# Tuning a nanobody against a secreted protein

The starting design is a 119-residue nanobody that sets all three of its CDR loops against a loop-rich surface of the target, a secreted protein or possibly one domain of it.

Target sequence: MTGSGPPLLFLDVDGPLIPFGAPPPAGYPTYPGPGSGPSGNPLVARVDPALGRRLLGLPCELVWATTWLADANDCLSPRLGLPQLPYVDWPVVDGTKGDGQLHWKTRTLVARAAGRAFAWVDDEISPADRRWVDAHSPGPALLHRVDPRVGLTEADFTALDAWLRTV

Starting nanobody: EVQLQESGGGLVQAGGSLRLSCAASGRTLIIYTIGWFRQAPGKEREFVAEINWSNGRTYYADSVKGRFTISRDNAKNTVYLQMNSLKPEDTAVYYCAARREARYNYDYWGQGTQVTVSS

Predicted starting complex, target first:
Amino acid sequence: MTGSGPPLLFLDVDGPLIPFGAPPPAGYPTYPGPGSGPSGNPLVARVDPALGRRLLGLPCELVWATTWLADANDCLSPRLGLPQLPYVDWPVVDGTKGDGQLHWKTRTLVARAAGRAFAWVDDEISPADRRWVDAHSPGPALLHRVDPRVGLTEADFTALDAWLRTV
Amino acid sequence: EVQLQESGGGLVQAGGSLRLSCAASGRTLIIYTIGWFRQAPGKEREFVAEINWSNGRTYYADSVKGRFTISRDNAKNTVYLQMNSLKPEDTAVYYCAARREARYNYDYWGQGTQVTVSS
Repeated sequence: MTGSGPPLLFLDVDGPLIPFGAPPPAGYPTYPGPGSGPSGNPLVARVDPALGRRLLGLPCELVWATTWLADANDCLSPRLGLPQLPYVDWPVVDGTKGDGQLHWKTRTLVARAAGRAFAWVDDEISPADRRWVDAHSPGPALLHRVDPRVGLTEADFTALDAWLRTV
Repeated sequence: EVQLQESGGGLVQAGGSLRLSCAASGRTLIIYTIGWFRQAPGKEREFVAEINWSNGRTYYADSVKGRFTISRDNAKNTVYLQMNSLKPEDTAVYYCAARREARYNYDYWGQGTQVTVSS
């Protein structure tokens, strides 16, 4: 296969790295570290820095796939010990052509992968997204949904690592 | 960048309801969180509610929780603030504002719309 680099992993922030929804009784844990100061988003404190080592251990190229855009590199990468990552720069969303079942990222991510194998880690992935990607992605894809209430777990990393090693 | 225009303000009696609209325009609206703020005469501007455009996540100030509902209509690029059970202390100029996810502060503001609640 010409152009086959390592697989891509498209990583969302809200959900996988910043858990939300139904917090545990004592509230979501917070972690010290570099982050947003008084003018930045206070939820950055919920990001467990130990996730960075786990992400770097995956056999893939990490790409920010988030509404944070380049700000993920300013606010999150230092806390996680990640280098500056490439990020998806989303096109203008055309509401007249969207359907309500397909996630607004889905078409863009398949196009951005351009036939490379990819995993997509997000809290909002539906059966419609899976069907569409199966029909339209030239390369293998894993759509890996994370429970936003807890974020990325050891089971998620095990599943991602196993899949990424098969492609 | 994003441009914002409020509408729907007016005079209403205590206990009544009013719906404010915030029409948003610009490229890539999906990356913004849209919020409502209000400022009563002689007081500092205060947060009312916000909604993340991409995922619909909302947050409310305690003073309005249970009475106000923020929502969005992606087809119309519009955010709504439904205000029920209005009290005279809700009287204020209401502003629509936008921020990026990485920011706590709102950088883009509408011109405001007056809400007056009479007793």

Every structure and binding outcome here comes from computation, not from experiment. Residues are numbered sequentially along each chain, without an antibody numbering scheme.

In CDR1, I30 rests on target W104, and I31 on target T67 and L69. In CDR2, R57 forms a salt bridge with target D14 and lies against target F20. In CDR3, R100 pairs with target D71, while the backbones of E101, A102 and Y104 hydrogen-bond to the target loop carrying S39 and N41. Each round mutates the baseline, meaning the best design so far.

## Round 1: R27→T

Is R27→T affinity-enhancing, affinity-reducing or neutral? It is predicted to be neutral, so the baseline stays.

Arginine at this CDR1 position only grazes target V92, and threonine does the same. The long, charged side chain appears to contribute little.

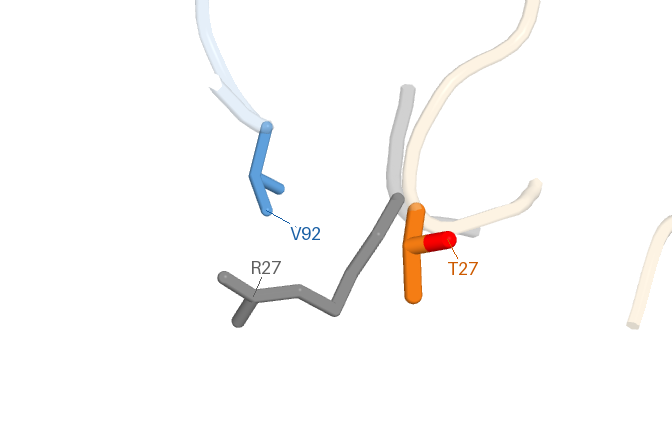
R27→T beside target V92, with the old side chain in gray, the new one in orange and the target in blue. These views use one predicted model apiece and draw its polar contacts as dashes; the discussion ignores those that don't recur across predictions.

## Round 2: I30→Y and Y104→W

True or false: I30→Y with Y104→W boosts affinity. False; predicted affinity stays level, and neither mutation is kept.

Binder Y30 keeps isoleucine's contact with target W104 and adds target V93. In CDR3, the new tryptophan retains the backbone hydrogen bond to target S39 and the packing against P42, while trading G40 for N41. Both positions seem to accommodate larger rings, with no net benefit.

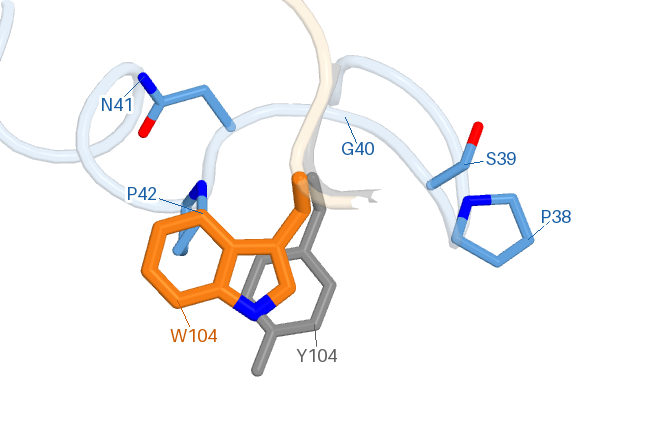
Y104→W beside target residues P38 to P42.

## Round 3: A102→K and N105→A

What do A102→K and N105→A do to affinity? They lower it sharply in the prediction, and the baseline stands.

The variant cannot be placed on the target with confidence. In the baseline, A102 sits against target W68 and D71 and bonds backbone to backbone with N41, whereas binder N105 merely brushes target S39. Lysine may be too large for alanine's niche despite the nearby acid, though neither mutation is tested alone.

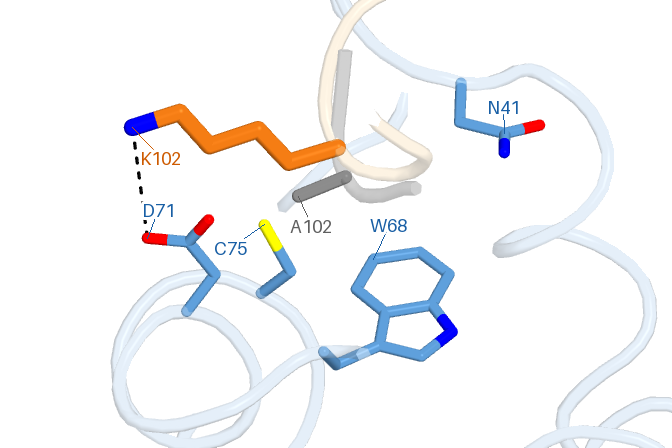
A102→K with target N41, W68, D71 and C75.

## Round 4: N55→S and Y104→K

Do N55→S and Y104→K tend to improve or spoil binding? They are predicted to improve it, and both enter the baseline.

In CDR2, S55 skims target E124 as asparagine did. Binder K104 keeps the backbone bond to target S39 and the contact with P42, but gives up tyrosine's packing on S39 and G40. Binder I30 also gains target W90. A ring thus seems unnecessary at binder position 104, and a positive charge may suit this acidic site, but the credit cannot be divided between the mutations.

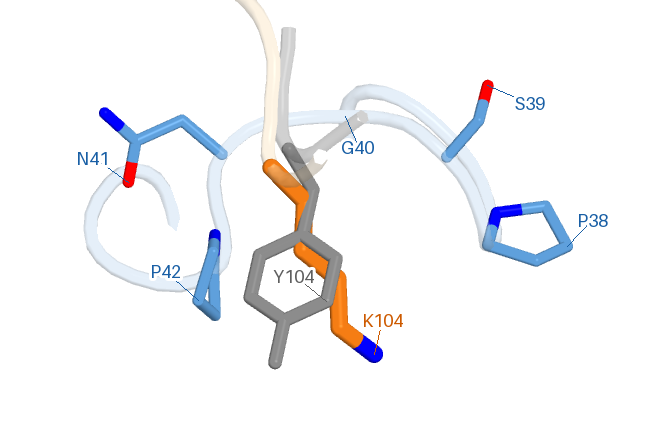
Y104→K beside target residues P38 to P42.

## Round 5: S55→F

Is S55→F likely to strengthen binding? No, it is expected to weaken it, so serine stays.

The phenylalanine lies against target D14 and E124. Elsewhere, binder R103 gains a salt bridge to target D71, and binder K104 exchanges its contact with target P42 for a hydrogen bond to the P38 backbone. Covering two carboxylates with a nonpolar ring may cost more in lost hydration than the new contacts repay.

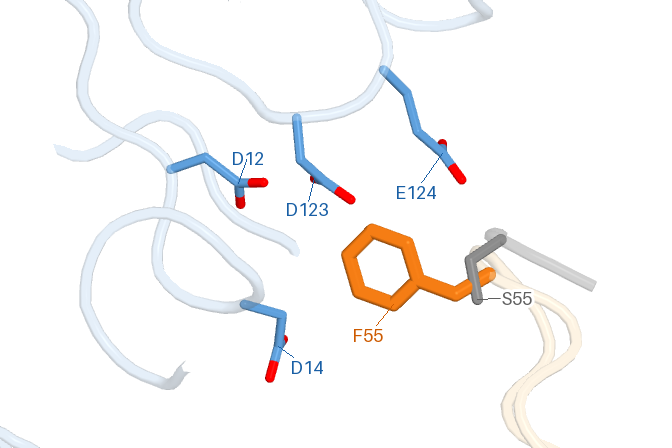
S55→F among target D12, D14, D123 and E124.

## Round 6: T28→N and E101→Q

True or false: relative to the baseline, T28→N with E101→Q favors binding. True, as modelled, and both are carried forward.

In CDR1, T28 has no stable contact, while N28 hydrogen-bonds to the backbone of target P91. In CDR3, E101 holds a negative charge near target D14. Glutamine removes that charge, keeps the contacts with target N41 and W68, and adds T67, which binder I31 releases. Reduced repulsion and the new hydrogen bond are both plausible causes.

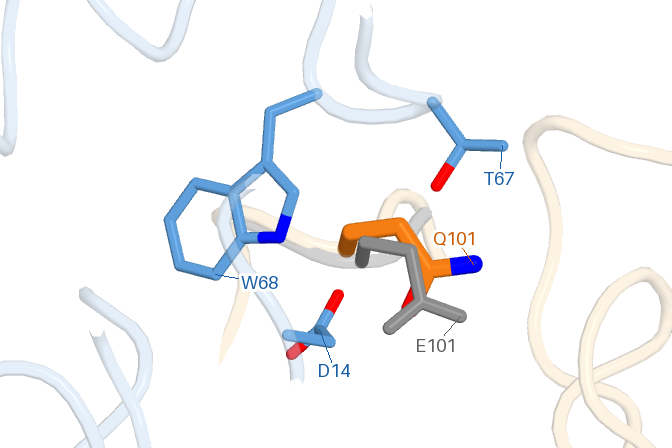
E101→Q with target D14, T67 and W68.

## Round 7: I31→L and R100→Q

Is the variant with I31→L and R100→Q affinity-enhancing, affinity-reducing or neutral? It is computed to be affinity-reducing and is set aside.

Leucine shifts binder position 31 from target L69 to T67, and Q100 loses arginine's salt bridge to target D71. Binder N28 also lets go of target P91, although CDR2 gains contacts with target D14, L43 and W104. The missing salt bridge is a likely cause, but leucine may share the blame.

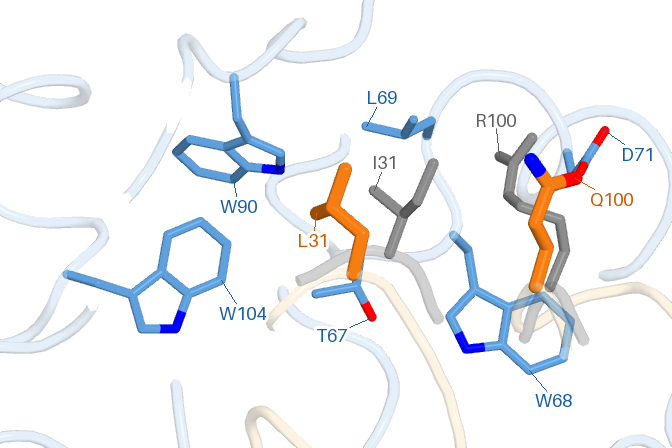
I31→L and R100→Q with target T67, W68, L69, D71, W90 and W104.

## Round 8: R57→P

True or false: R57→P boosts affinity. False; modelled affinity is about the same, and arginine remains.

Proline gives up the salt bridge to target D14 but nestles against D14, F20 and L43. Among other adjustments, binder S55 gains a hydrogen bond to target D123, while binder N28 loses its bond to target P91. Gains and losses may cancel, which suggests this salt bridge is replaceable.

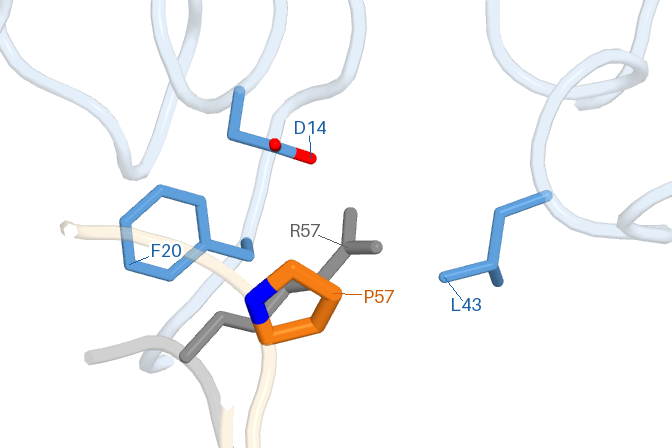
R57→P with target D14, F20 and L43, the old binder laid onto the new pose.

## Round 9: N52→Y

What does N52→Y do to affinity? It raises predicted affinity and joins the baseline.

N52, in CDR2, has no lasting contact, and tyrosine only just reaches target L43. The other changes lie elsewhere: binder S54 gains a backbone hydrogen bond with target W104, binder Q101 bonds to target D14, and binder K104 settles against target G40. The ring may help indirectly, by adjusting how the loops sit.

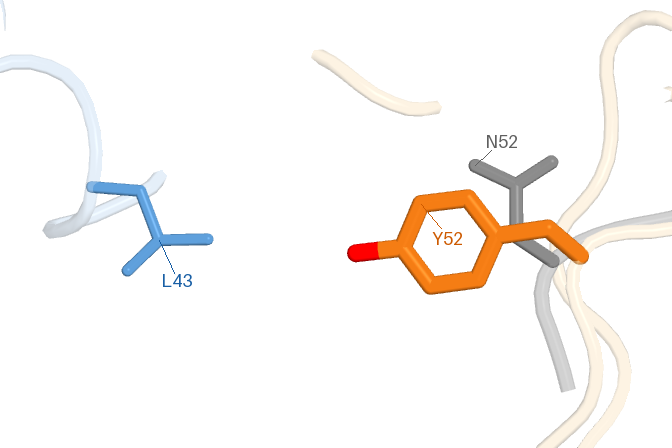
N52→Y beside target L43.

## Round 10: D107→Y

Does D107→Y tend to improve or spoil binding? It spoils it in the prediction, so aspartate stays.

D107, in CDR3, makes no stable contact with the target. Tyrosine lightly brushes target S39, and binder K104 gains a hydrogen bond to the backbone of target P38. These contacts do not explain the decline.

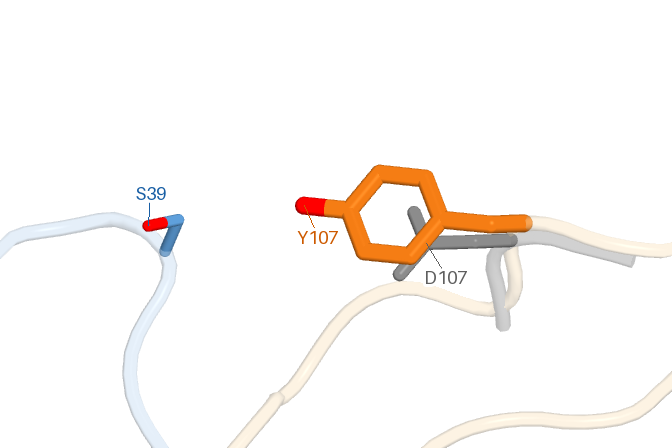
D107→Y beside target S39.

## Round 11: R103→S and Y106→E

Are R103→S and Y106→E likely to strengthen binding? No, they are predicted to weaken it greatly, and both are dropped.

No reliable pose emerges. In the baseline, R103 hydrogen-bonds to target S39, while Y106 has no consistent target contact. Together the mutations make CDR3 more negative, which may be unwelcome at an acidic site. Losing the tyrosine could also disturb the loop's shape.

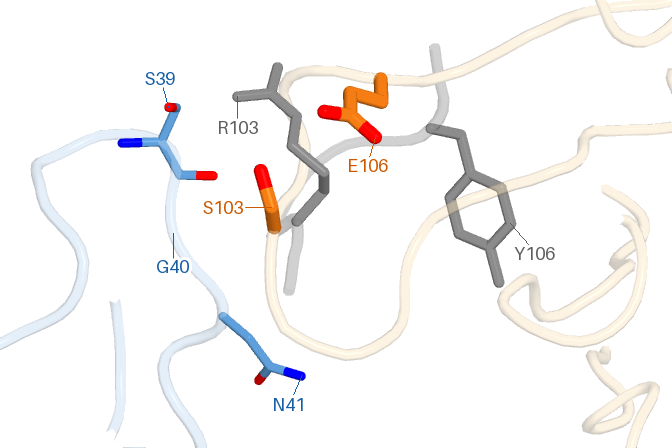
R103→S and Y106→E with target S39, G40 and N41, the variant laid onto the baseline's pose.

## Round 12: N105→G and Y106→E

True or false: relative to the baseline, N105→G with Y106→E favors binding. False; the pair is expected to disfavor it, and the baseline holds.

Glycine loses asparagine's faint touch on target S39, and E106 finds no steady partner. The pose shifts: binder R103 meets target G40 and N41, and binder K104 pairs with target D74, but binder N28 and S54 lose their hydrogen bonds to the target. The replaced residues may help position CDR3. Y106→E is common to this setback and the previous one, though never isolated.

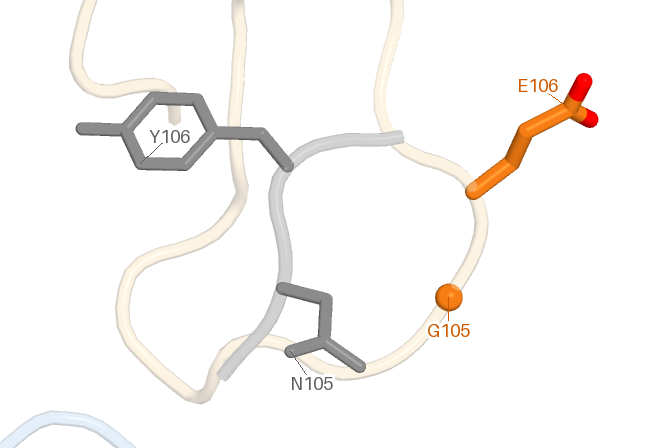
N105→G and Y106→E, the old binder laid onto the new pose, with no target residue close enough to draw.

## Round 13: T33→I

Is T33→I affinity-enhancing, affinity-reducing or neutral? It is predicted to be affinity-enhancing and becomes part of the baseline.

Neither side chain at this CDR1 position steadily touches the target, so contacts do not account for the gain. Isoleucine keeps threonine's branched shape while being more hydrophobic, and might improve packing within the nanobody.

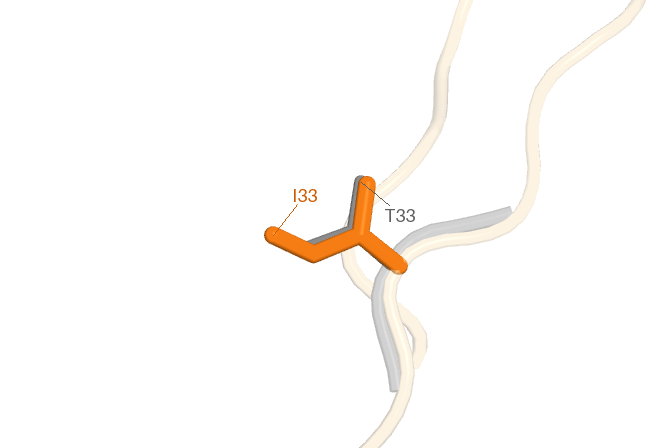
T33→I, with no target residue close enough to draw.

## Round 14: S55→H and Q101→M

True or false: S55→H with Q101→M boosts affinity. False; computed affinity goes down, and neither is kept.

Histidine, like serine, only skims target E124. Methionine retains the backbone bond to target N41 and lies against T67 and W68, but cannot reproduce glutamine's hydrogen bond to D14. That loss is a plausible cause, although a ring at binder position 55 may also contribute.

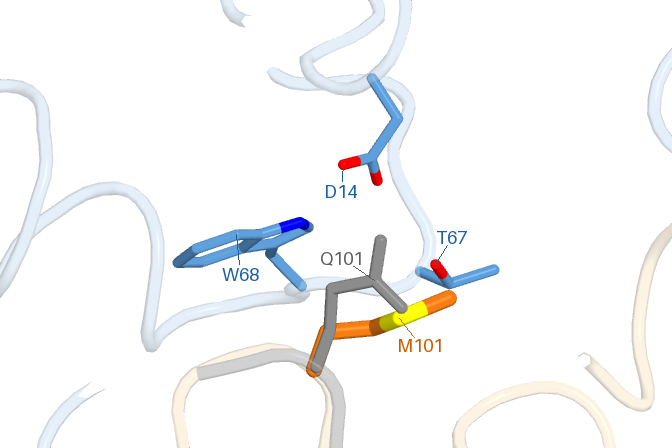
Q101→M with target D14, T67 and W68.

## Round 15: R100→Y and R103→Q

What do R100→Y and R103→Q do to affinity? They lower it, as modelled, so both arginines stay.

Tyrosine loses R100's salt bridge to target D71 and its hydrogen bond to the T67 backbone. Glutamine replaces R103's bond to target S39 with glancing contacts along S39 to N41. Binder Q101 gains contacts with target T67, apparently too little to compensate. The result fits an important role for R100, with the caveat that both arginines change together.

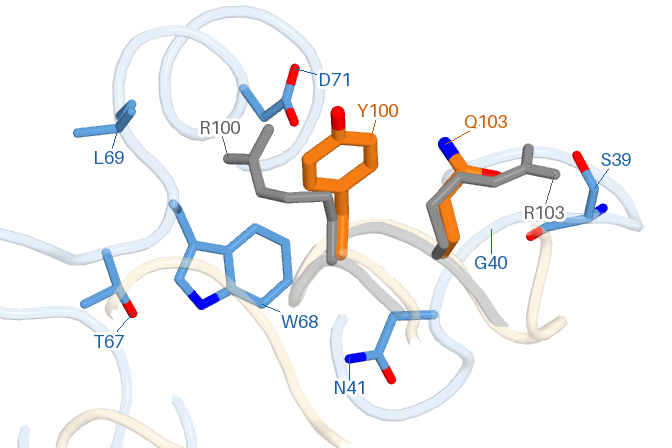
R100→Y and R103→Q with target S39 to N41, T67 to L69, and D71.

## The resulting design

The best design is the baseline from round 13. It carries T28→N, T33→I, N52→Y, N55→S, E101→Q and Y104→K, has a confidently modelled interface, and is predicted to bind far better than the start.

Final nanobody: EVQLQESGGGLVQAGGSLRLSCAASGRNLIIYIIGWFRQAPGKEREFVAEIYWSSGRTYYADSVKGRFTISRDNAKNTVYLQMNSLKPEDTAVYYCAARRQARKNYDYWGQGTQVTVSS

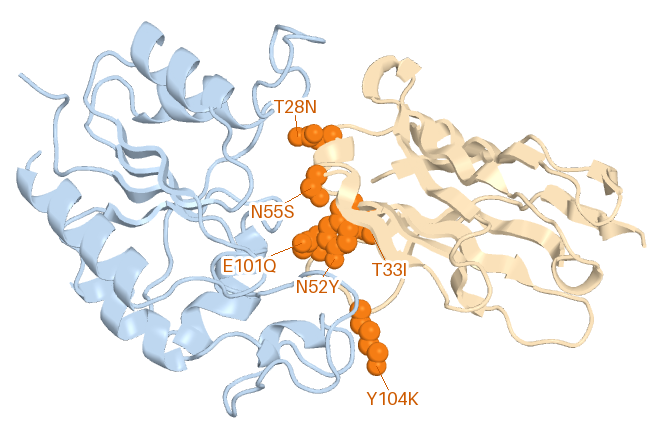
The whole final complex, with the target in pale blue, the binder in pale orange and side chains that differ from the start as orange spheres.

## What this target wants from a binder

The predictions favor a positively charged CDR3 that carries much of the interface. Binder R100 pairs with target D71, R103 and the K104 backbone bond to target S39, and a small A102 fits against target W68. At binder position 101, neutral, polar glutamine appears to suit target D14.

Around this core, they favor hydrophobic CDR1 residues, with I30 on target W90 and W104 and I31 on target L69, plus a hydrogen-bonding N28 at the target backbone. In CDR2, S54 meets target W104, and either arginine or proline at position 57 can cover target F20. Binder I33 and Y52 each improve predicted binding with little or no direct contact.

The predictions argue against a bulky ring at binder position 55, beside the target's acidic residues. Less certainly, since the evidence comes from paired mutations, they discourage enlarging A102, removing the CDR3 arginines, and placing glutamate at binder position 101 or 106.